Variants of a minibinder against a peptidase C39-like protein

The target is a bacterial peptidase C39-like domain-containing protein.

Target sequence: MSDYIVKNVPYIAQTTYETCWLAAYKMLLAWKGKPQALAEKLPNHQAMRVDGILDGQFLACRQALGLCSSSYTGFRDADAIEGKLQSYGPIWVSGTYAKGHKHIVVLYGVRGSGNSAEVLINDPATGMSISNPKPDWWPIGWFANRLNPVAYACQHWFDV

Starting binder sequence: MSRGYEDLSDEEIYVLVQFDLDRLMKNPRFARLYRRLRGKPRAEFVRYMREALQDPEIGKLFRY

Co-folded model of the target and the binder:
């Protein structure tokens, strides 16, 4: 049975459909106590703001912010996720989480056990239409099945 | 053209397509492309896919 929530992860909404990456990076920066404006100075920021981020740009963004990354494996097991959250804090995660396009969210909690376990998500898109979004718990299987299986798809503070 | 695709390995391009194929195939332009490319050796598949990603209607399917 897992029950863990990373404390003090702020919710930050994306302002356009193309900027989930930006809002999610700002949540990680704010949690760490770093200026959110650092995410607005990323390599290719202007193009990504217009077109959205691409998988090949993850490494440069990670390096520019001083983030670490870990394997996309191990997100089907609630106890493994709890260990990751305890070690890394909130996790910037890319996957097929939106209709019609890929999406980036912040994973910051886990509860329950086995196939009924759930993960706690800050989805930057929700705040485009809903002020002060409530906690958003996703079924672990749904989350894990859509996690992007590429390098740097899971970014966070602290080394593995 | 998108500046992110040249930084992905051939394996990553291939995996991104296969992982997400059900969603991608709902787009008629992608579906026509994929039918021409299925069954080709991976290296050839990826070479043509990299060219096709220059098409804005295909490339948009891979953005976040």
């Amino acid at each position: 049975m897992s029950d863990y929530i990373v404390k003090n992860v702020p919710y930050i909404a994306q302002t356009t459909y193309e900027t989930c990456w930006l809002a999610a990076y700002k949540m990680l920066l704010a949690w760490k106590g770093k200026p959110q404006a650092l995410a607005e100075k990323l390599p290719n920021h202007q193009a990504m703001r217009v077109d959205g981020i691409l998988d090949g740009q993850f490494l440069a963004c990670r390096q520019a912010l001083g983030l670490c990354s870990s394997s996309y494996t191990g997100f089907r097991d609630a106890d493994a996720i709890e260990g990751k959250l305890q070690s890394y804090g909130p996790i910037w995660v890319s996957g097929t989480y939106a209709k019609g396009h890929k999406h980036i969210v912040v994973l910051y909690g886990v509860r329950g056990s086995g196939n009924s376990a759930e993960v706690l998500i800050n989805d930057p898109a929700t705040g485009m239409s809903i002020s002060n979004p409530k906690p958003d718990w996703w079924p672990i299987g749904w989350f894990a099945n859509r996690l992007n299986p590429v390098a740097y798809a899971c970014q966070h503070w602290f080394d593995v | 053209m998108s500046r992110g695709y040249e930084d992905l390995s051939d394996e990553e391009i291939y995996v991104l397509v296969q992982f997400d194929l059900d969603r991608l195939m709902k787009n008629p332009r992608f579906a026509r492309l994929y039918r021409r490319l299925r069954g080709k050796p991976r290296a050839e598949f990826v070479r043509y896919m990299r060219e096709a990603l220059q098409d804005p209607e295909i490339g948009k399917l891979f953005r976040y």

All structures and effects on binding described here are computed predictions, not laboratory measurements.

The first candidate edits the starting binder, the initial parent, with histidine in place of Asp20 and glutamine in place of Tyr64. Asp20 grazes target Thr96 and Lys102. The C-terminal Tyr64 nestles among target Ile53, Asp55, Phe58, Ser94, Lys102, His103 and Ile104, hydrogen bonding to Asp55, Asn148 and, backbone to backbone, Ile53. This form is predicted to perform worse than the parent. It cannot be placed reliably on the target, and either edit could be responsible.

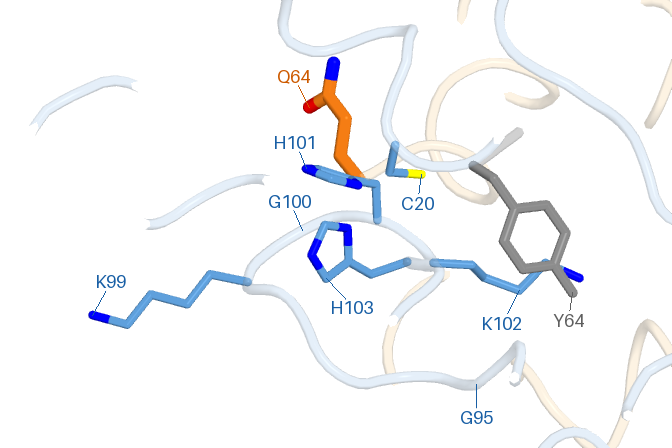
Glutamine (orange) in place of Tyr64 (gray), overlaid on the parent's pose, with target residues including Lys102 and His103 in blue. Only one of the repeated predictions is pictured each time, with dashes for its possible hydrogen bonds; a bond that most other predictions lack is treated as absent in the text.

The next candidate has serine in place of Phe19, a residue of the binder's first helix that lies against target Arg146, Leu147, Asn148 and Pro149. The edit leads to a loss of predicted affinity. No dependable bound arrangement emerges, probably because a small polar group cannot cover the surface that the ring does.

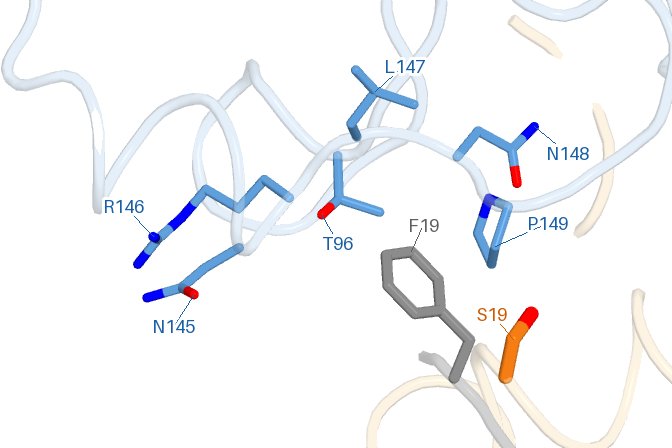
Serine in place of Phe19, with target Thr96 and Asn145 through Pro149.

Leucine in place of Phe62 alters a residue in the binder's fourth helix that only brushes target Leu54 and Lys102. This candidate is predicted to bind better and becomes the parent. Leu62 makes a backbone hydrogen bond to target Lys102. Binder Asp7, Glu12 and Phe19 gain contact with target Leu59, Ala151 and Lys102, respectively, while binder Arg23 leaves target Gly100 and His101. The smaller side chain may let the binder settle differently.

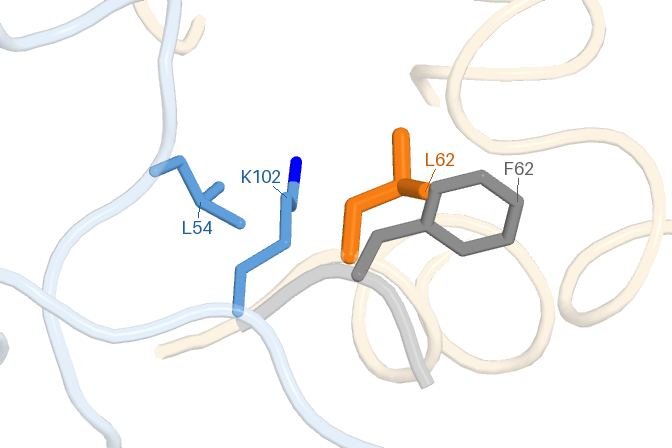
Leucine in place of Phe62, with target Leu54 and Lys102.

Alanine in place of Phe19 comes paired with methionine in place of Leu62. Phe19 now touches target Thr96, Lys102 and Arg146 through Pro149, and Leu62 has its backbone bond to target Lys102. Binding is expected to decrease sharply relative to the parent. The binder's position becomes uncertain. Losing the ring is a plausible cause, though the edits are not separated.

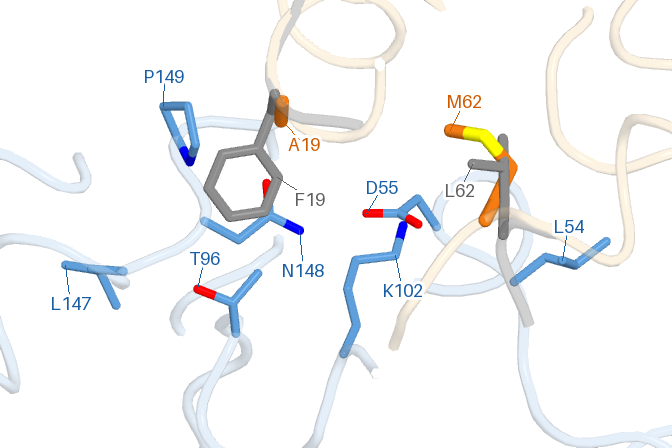
Alanine in place of Phe19 and methionine in place of Leu62, overlaid on the parent's pose, with target Leu54, Lys102 and Pro149.

Another candidate combines serine in place of Phe19 with glutamine in place of Asp20. Beside the ring's patch around target Pro149, Asp20 forms a salt bridge with target Lys102 while lying near the like-charged target Asp55. What the pair produces is much weaker predicted binding. No credible complex results, perhaps because ring packing and charge pairing disappear together.

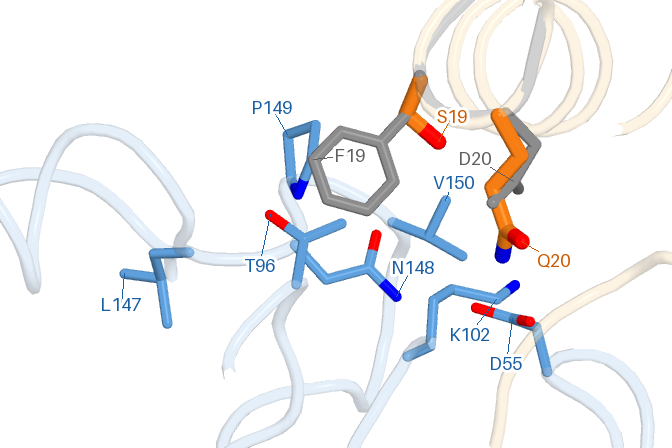
Serine in place of Phe19 and glutamine in place of Asp20, overlaid on the parent's pose, with target Asp55, Lys102 and Pro149.

Valine in place of Leu16 changes a first-helix residue resting on target Asp55 and Val150. Built from the parent, this candidate is computed to be the weaker binder. Valine keeps both partners and binder Tyr64 reaches target Cys20, but binder Asp7 and Leu8 lose target Leu59 and Val150, respectively. A shorter, beta-branched side chain may fill the space less well and suit the helix less.

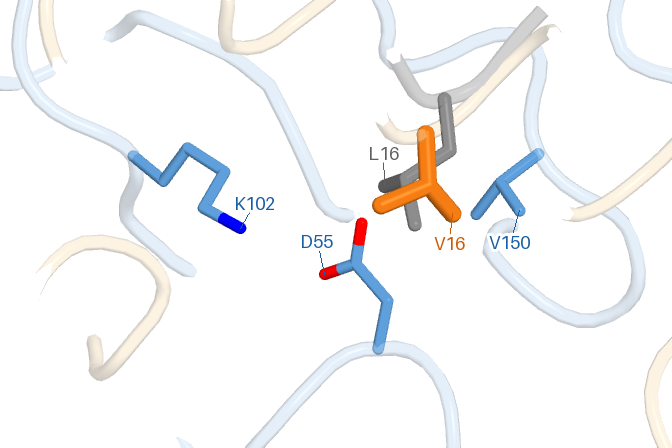
Valine in place of Leu16, with target Asp55, Lys102 and Val150.

Glutamine in place of Asp20 is next joined by phenylalanine in place of Leu62. Both old residues engage target Lys102, by salt bridge and backbone hydrogen bond respectively. Against the target, this form is modelled as performing far worse than the parent. Its placement is unresolved. Phenylalanine reverses an earlier favorable edit, and removing the charge may add to the cost.

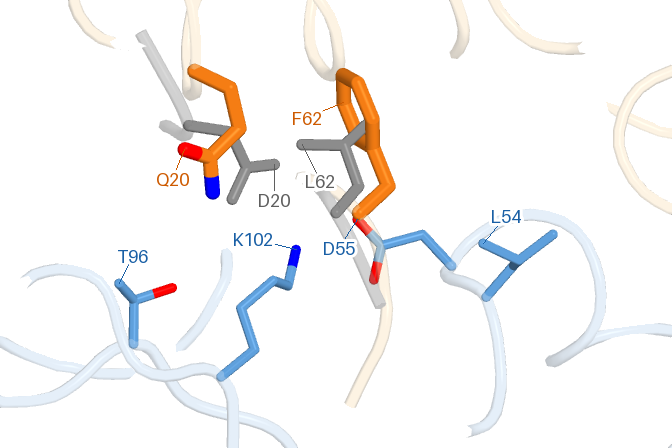
Phenylalanine in place of Leu62 and glutamine in place of Asp20, with target Leu54, Asp55, Thr96 and Lys102.

Threonine in place of Asp20 changes only the salt-bridge partner of target Lys102. The edit brings a large loss of predicted affinity. The candidate has no well-defined position on the target, which suggests that a neutral hydroxyl cannot stand in for the carboxylate opposite the lysine.

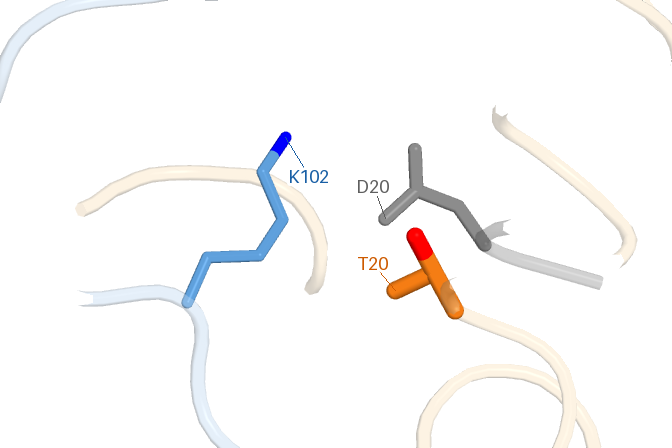
Threonine in place of Asp20, with target Lys102.

At the binder's tail, a candidate carries tyrosine in place of Arg63 and tryptophan in place of Tyr64. Arg63 lies against target Asp51 and Leu54 and hydrogen bonds to the backbone of target Gly52. Tyr64 occupies its pocket, now also hydrogen bonded to target Ser94. This variant is predicted to bind far worse. No trustworthy arrangement is found. Tryptophan may be too bulky for the pocket, but losing the arginine could matter too.

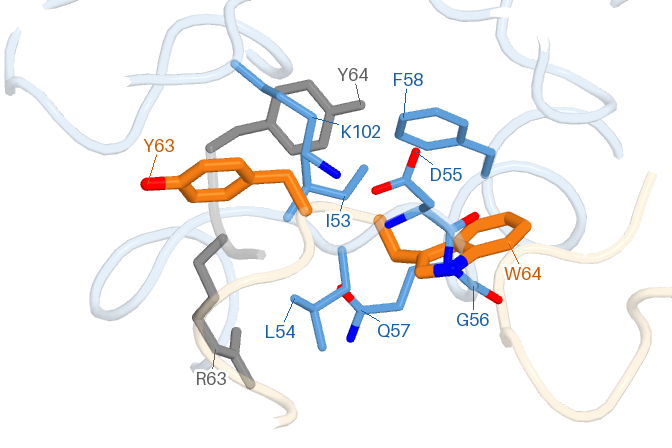
Tyrosine in place of Arg63 and tryptophan in place of Tyr64, overlaid on the parent's pose, with target Ile53 through Phe58 and Lys102.

Serine in place of Phe19 returns alone, now in the Leu62 parent, where the ring meets target Thr96, Lys102 and Arg146 through Pro149. Binding is expected to fall steeply relative to the parent. Again the binder cannot be located with confidence, supporting the inference that this site needs a broad nonpolar side chain.

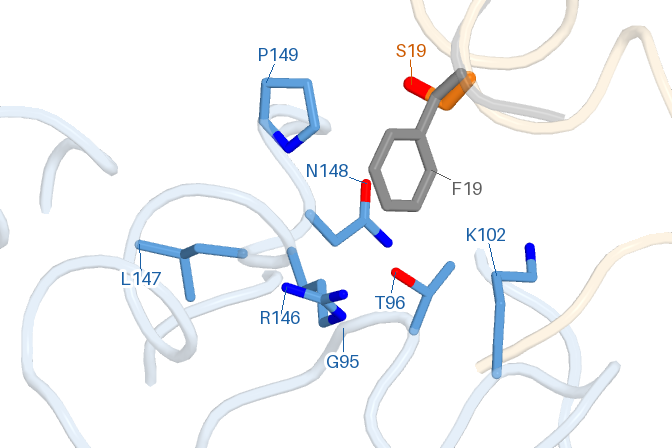
Serine in place of Phe19, overlaid on the parent's pose, with target Thr96, Lys102 and Arg146 through Pro149.

Asparagine in place of Arg3 edits the binder's N-terminal loop, where arginine skims target Leu54 and Gln57. What it produces is tighter predicted binding, and the candidate becomes the parent. Asn3 only lightly meets those residues and target Gly56. Binder Phe19 trades target Lys102 for Gly95, while binder Asp7 and Leu8 lose target Leu59 and Val150. These contacts do not explain the gain.

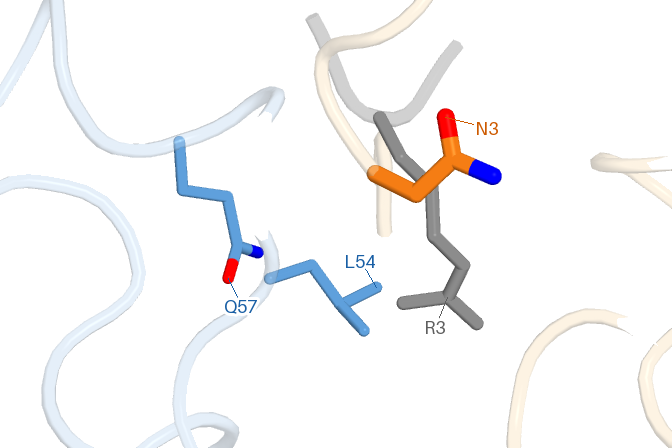
Asparagine in place of Arg3, with target Leu54 and Gln57.

Isoleucine in place of Tyr64 changes the residue that sits against target Phe58, His103 and Ile104 and hydrogen bonds to target Asp55, Ser94 and Asn148. Built from the new parent, this candidate is predicted to be much the weaker binder. Its bound geometry is uncertain. Hydrophobicity alone seems insufficient without tyrosine's reach, flat ring and hydroxyl.

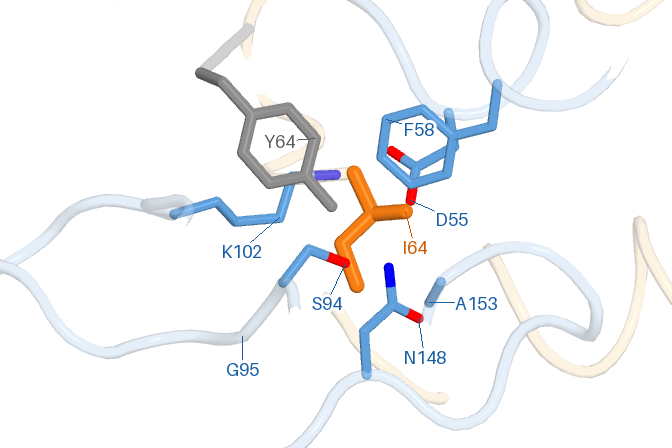
Isoleucine in place of Tyr64, overlaid on the parent's pose, with target Asp55, Phe58, Ser94 and Asn148.

Glutamine in place of Tyr64 offers an amide to the same pocket and hydrogen-bond partners. This form is computed to perform far worse than the parent. It too lacks a reliable placement, so a flexible polar group apparently cannot replace one presented on a rigid aromatic ring.

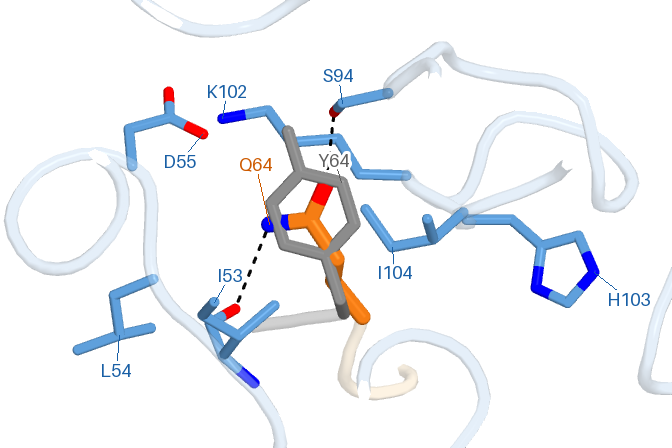
Glutamine in place of Tyr64, with target Ile53, Asp55, Ser94 and His103.

Leucine in place of Glu12 alters a first-helix residue that touches target Ala151. The result is a loss of predicted affinity. Leucine contacts both target Ala151 and Tyr152, and binder Tyr64 adds target Leu54, but binder Phe19 loses target Gly95 and Thr96. The extra local packing may come at the expense of the ring's seating.

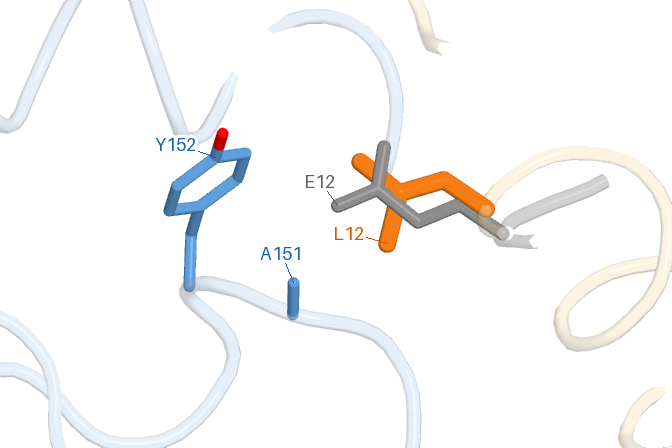
Leucine in place of Glu12, with target Ala151 and Tyr152.

Arginine in place of Tyr5 changes a binder loop residue lying across target Leu54, Asp55 and Gly56. The candidate is expected to bind far worse. No clear complex is obtained. A flexible, charged chain is probably a poor substitute for a flat ring here, even with the target's aspartate nearby.

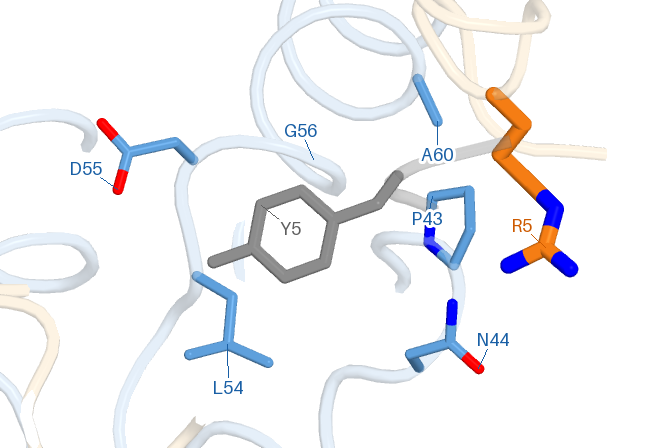
Arginine in place of Tyr5, overlaid on the parent's pose, with target Leu54, Asp55 and Gly56.

Glutamate in place of Asp20 lengthens the acid that pairs with target Lys102 near target Asp55. Binding is expected to decrease relative to the parent. The salt bridge survives and the like charges are no longer close. Binder Arg23 gains a hydrogen bond to the backbone of target Gly100, while binder Phe19 loses target Gly95. Keeping the charge may explain why the penalty is milder than with threonine, though the extra length seems to disturb the fit.

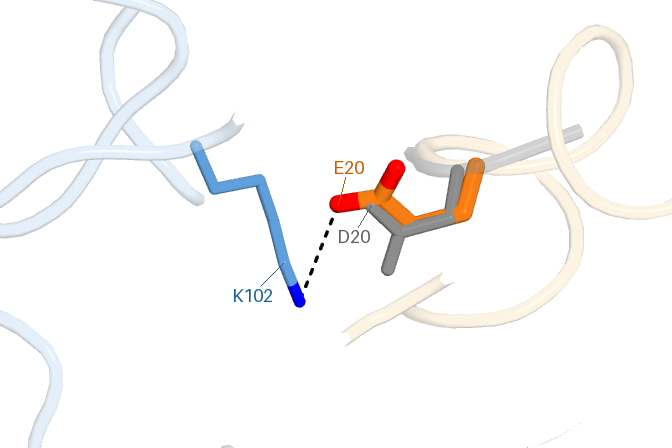
Glutamate in place of Asp20, with target Lys102.

Another candidate has leucine in place of Met25 and threonine in place of Gly59. Met25, in the first helix, has no consistent target contact, and Gly59, in the fourth, just reaches target Leu54. What the pair produces is much tighter predicted binding, and the candidate becomes the parent. Thr59 now rests against target Leu54, while Leu25 still lacks a regular partner on the target. Added packing may help, as may an effect within the binder's fold, but neither edit can be credited alone.

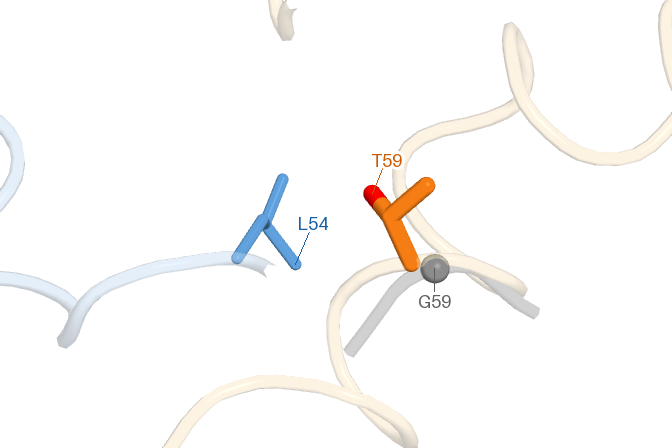
Threonine in place of Gly59, with target Leu54.

Tryptophan in place of Asp20 comes together with arginine in place of Tyr64. Asp20 still forms its salt bridge with target Lys102, and Tyr64 still fills the pocket beside target Phe58, His103 and Ile104, hydrogen bonding to target Asp55, Ser94 and Asn148. Built from the new parent, this candidate is predicted to be by far the weaker binder. No convincing placement on the target emerges. Either edit could account for this, since tryptophan offers the lysine no opposite charge and arginine lacks the ring and hydroxyl that the pocket appears to need.

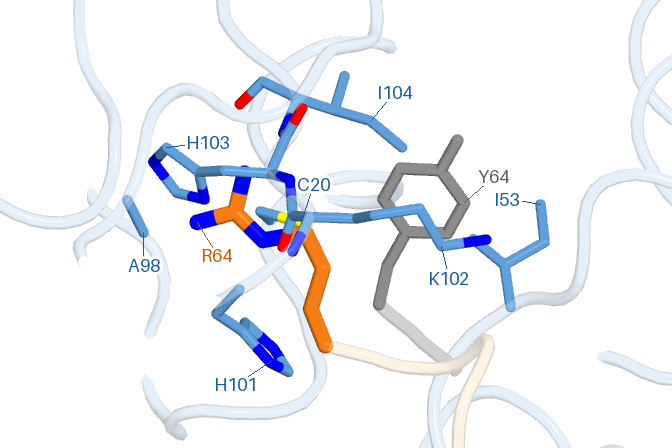
Arginine in place of Tyr64, overlaid on the parent's pose, with target Ile53, Lys102, His103 and Ile104.

The best design overall is the candidate that brings in Leu25 and Thr59. It also carries the earlier Asn3 and Leu62, and is predicted to bind far better than the start, with a confidently modelled interface.

Final binder sequence: MSNGYEDLSDEEIYVLVQFDLDRLLKNPRFARLYRRLRGKPRAEFVRYMREALQDPEITKLLRY

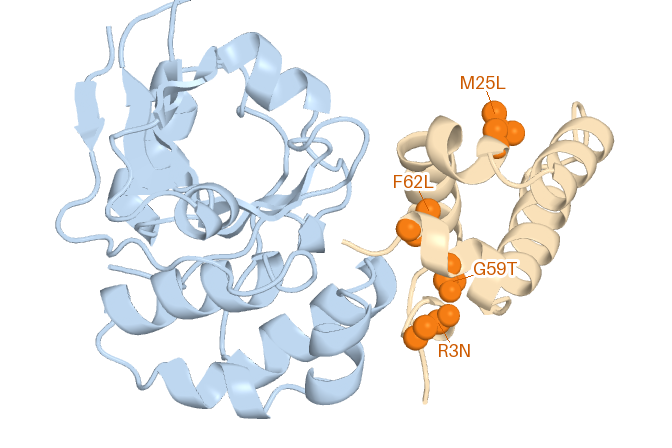
The whole final complex, with the target pale blue, the binder pale orange and side chains that differ from the start as orange spheres.

The predictions favor a binder anchored by Tyr64, Phe19, Asp20 and Tyr5. Position 64 calls for tyrosine, which combines ring packing with hydrogen bonds to target Asp55, Ser94 and Asn148. Position 19 suits a broad nonpolar ring against target Leu147 through Pro149, position 20 a short acid facing target Lys102, and position 5 a ring over target Leu54 and Gly56.

Around these anchors, the predictions prefer binder Leu16 to valine, Leu62 to phenylalanine, Asn3 to arginine, and Glu12, which hydrogen bonds to target Tyr152 in the final design, to leucine. They also favor binder Thr59 and Leu25 taken together. They weigh against trading the anchoring rings for small, aliphatic or flexible polar side chains, and against neutralizing or lengthening the binder's acid at position 20.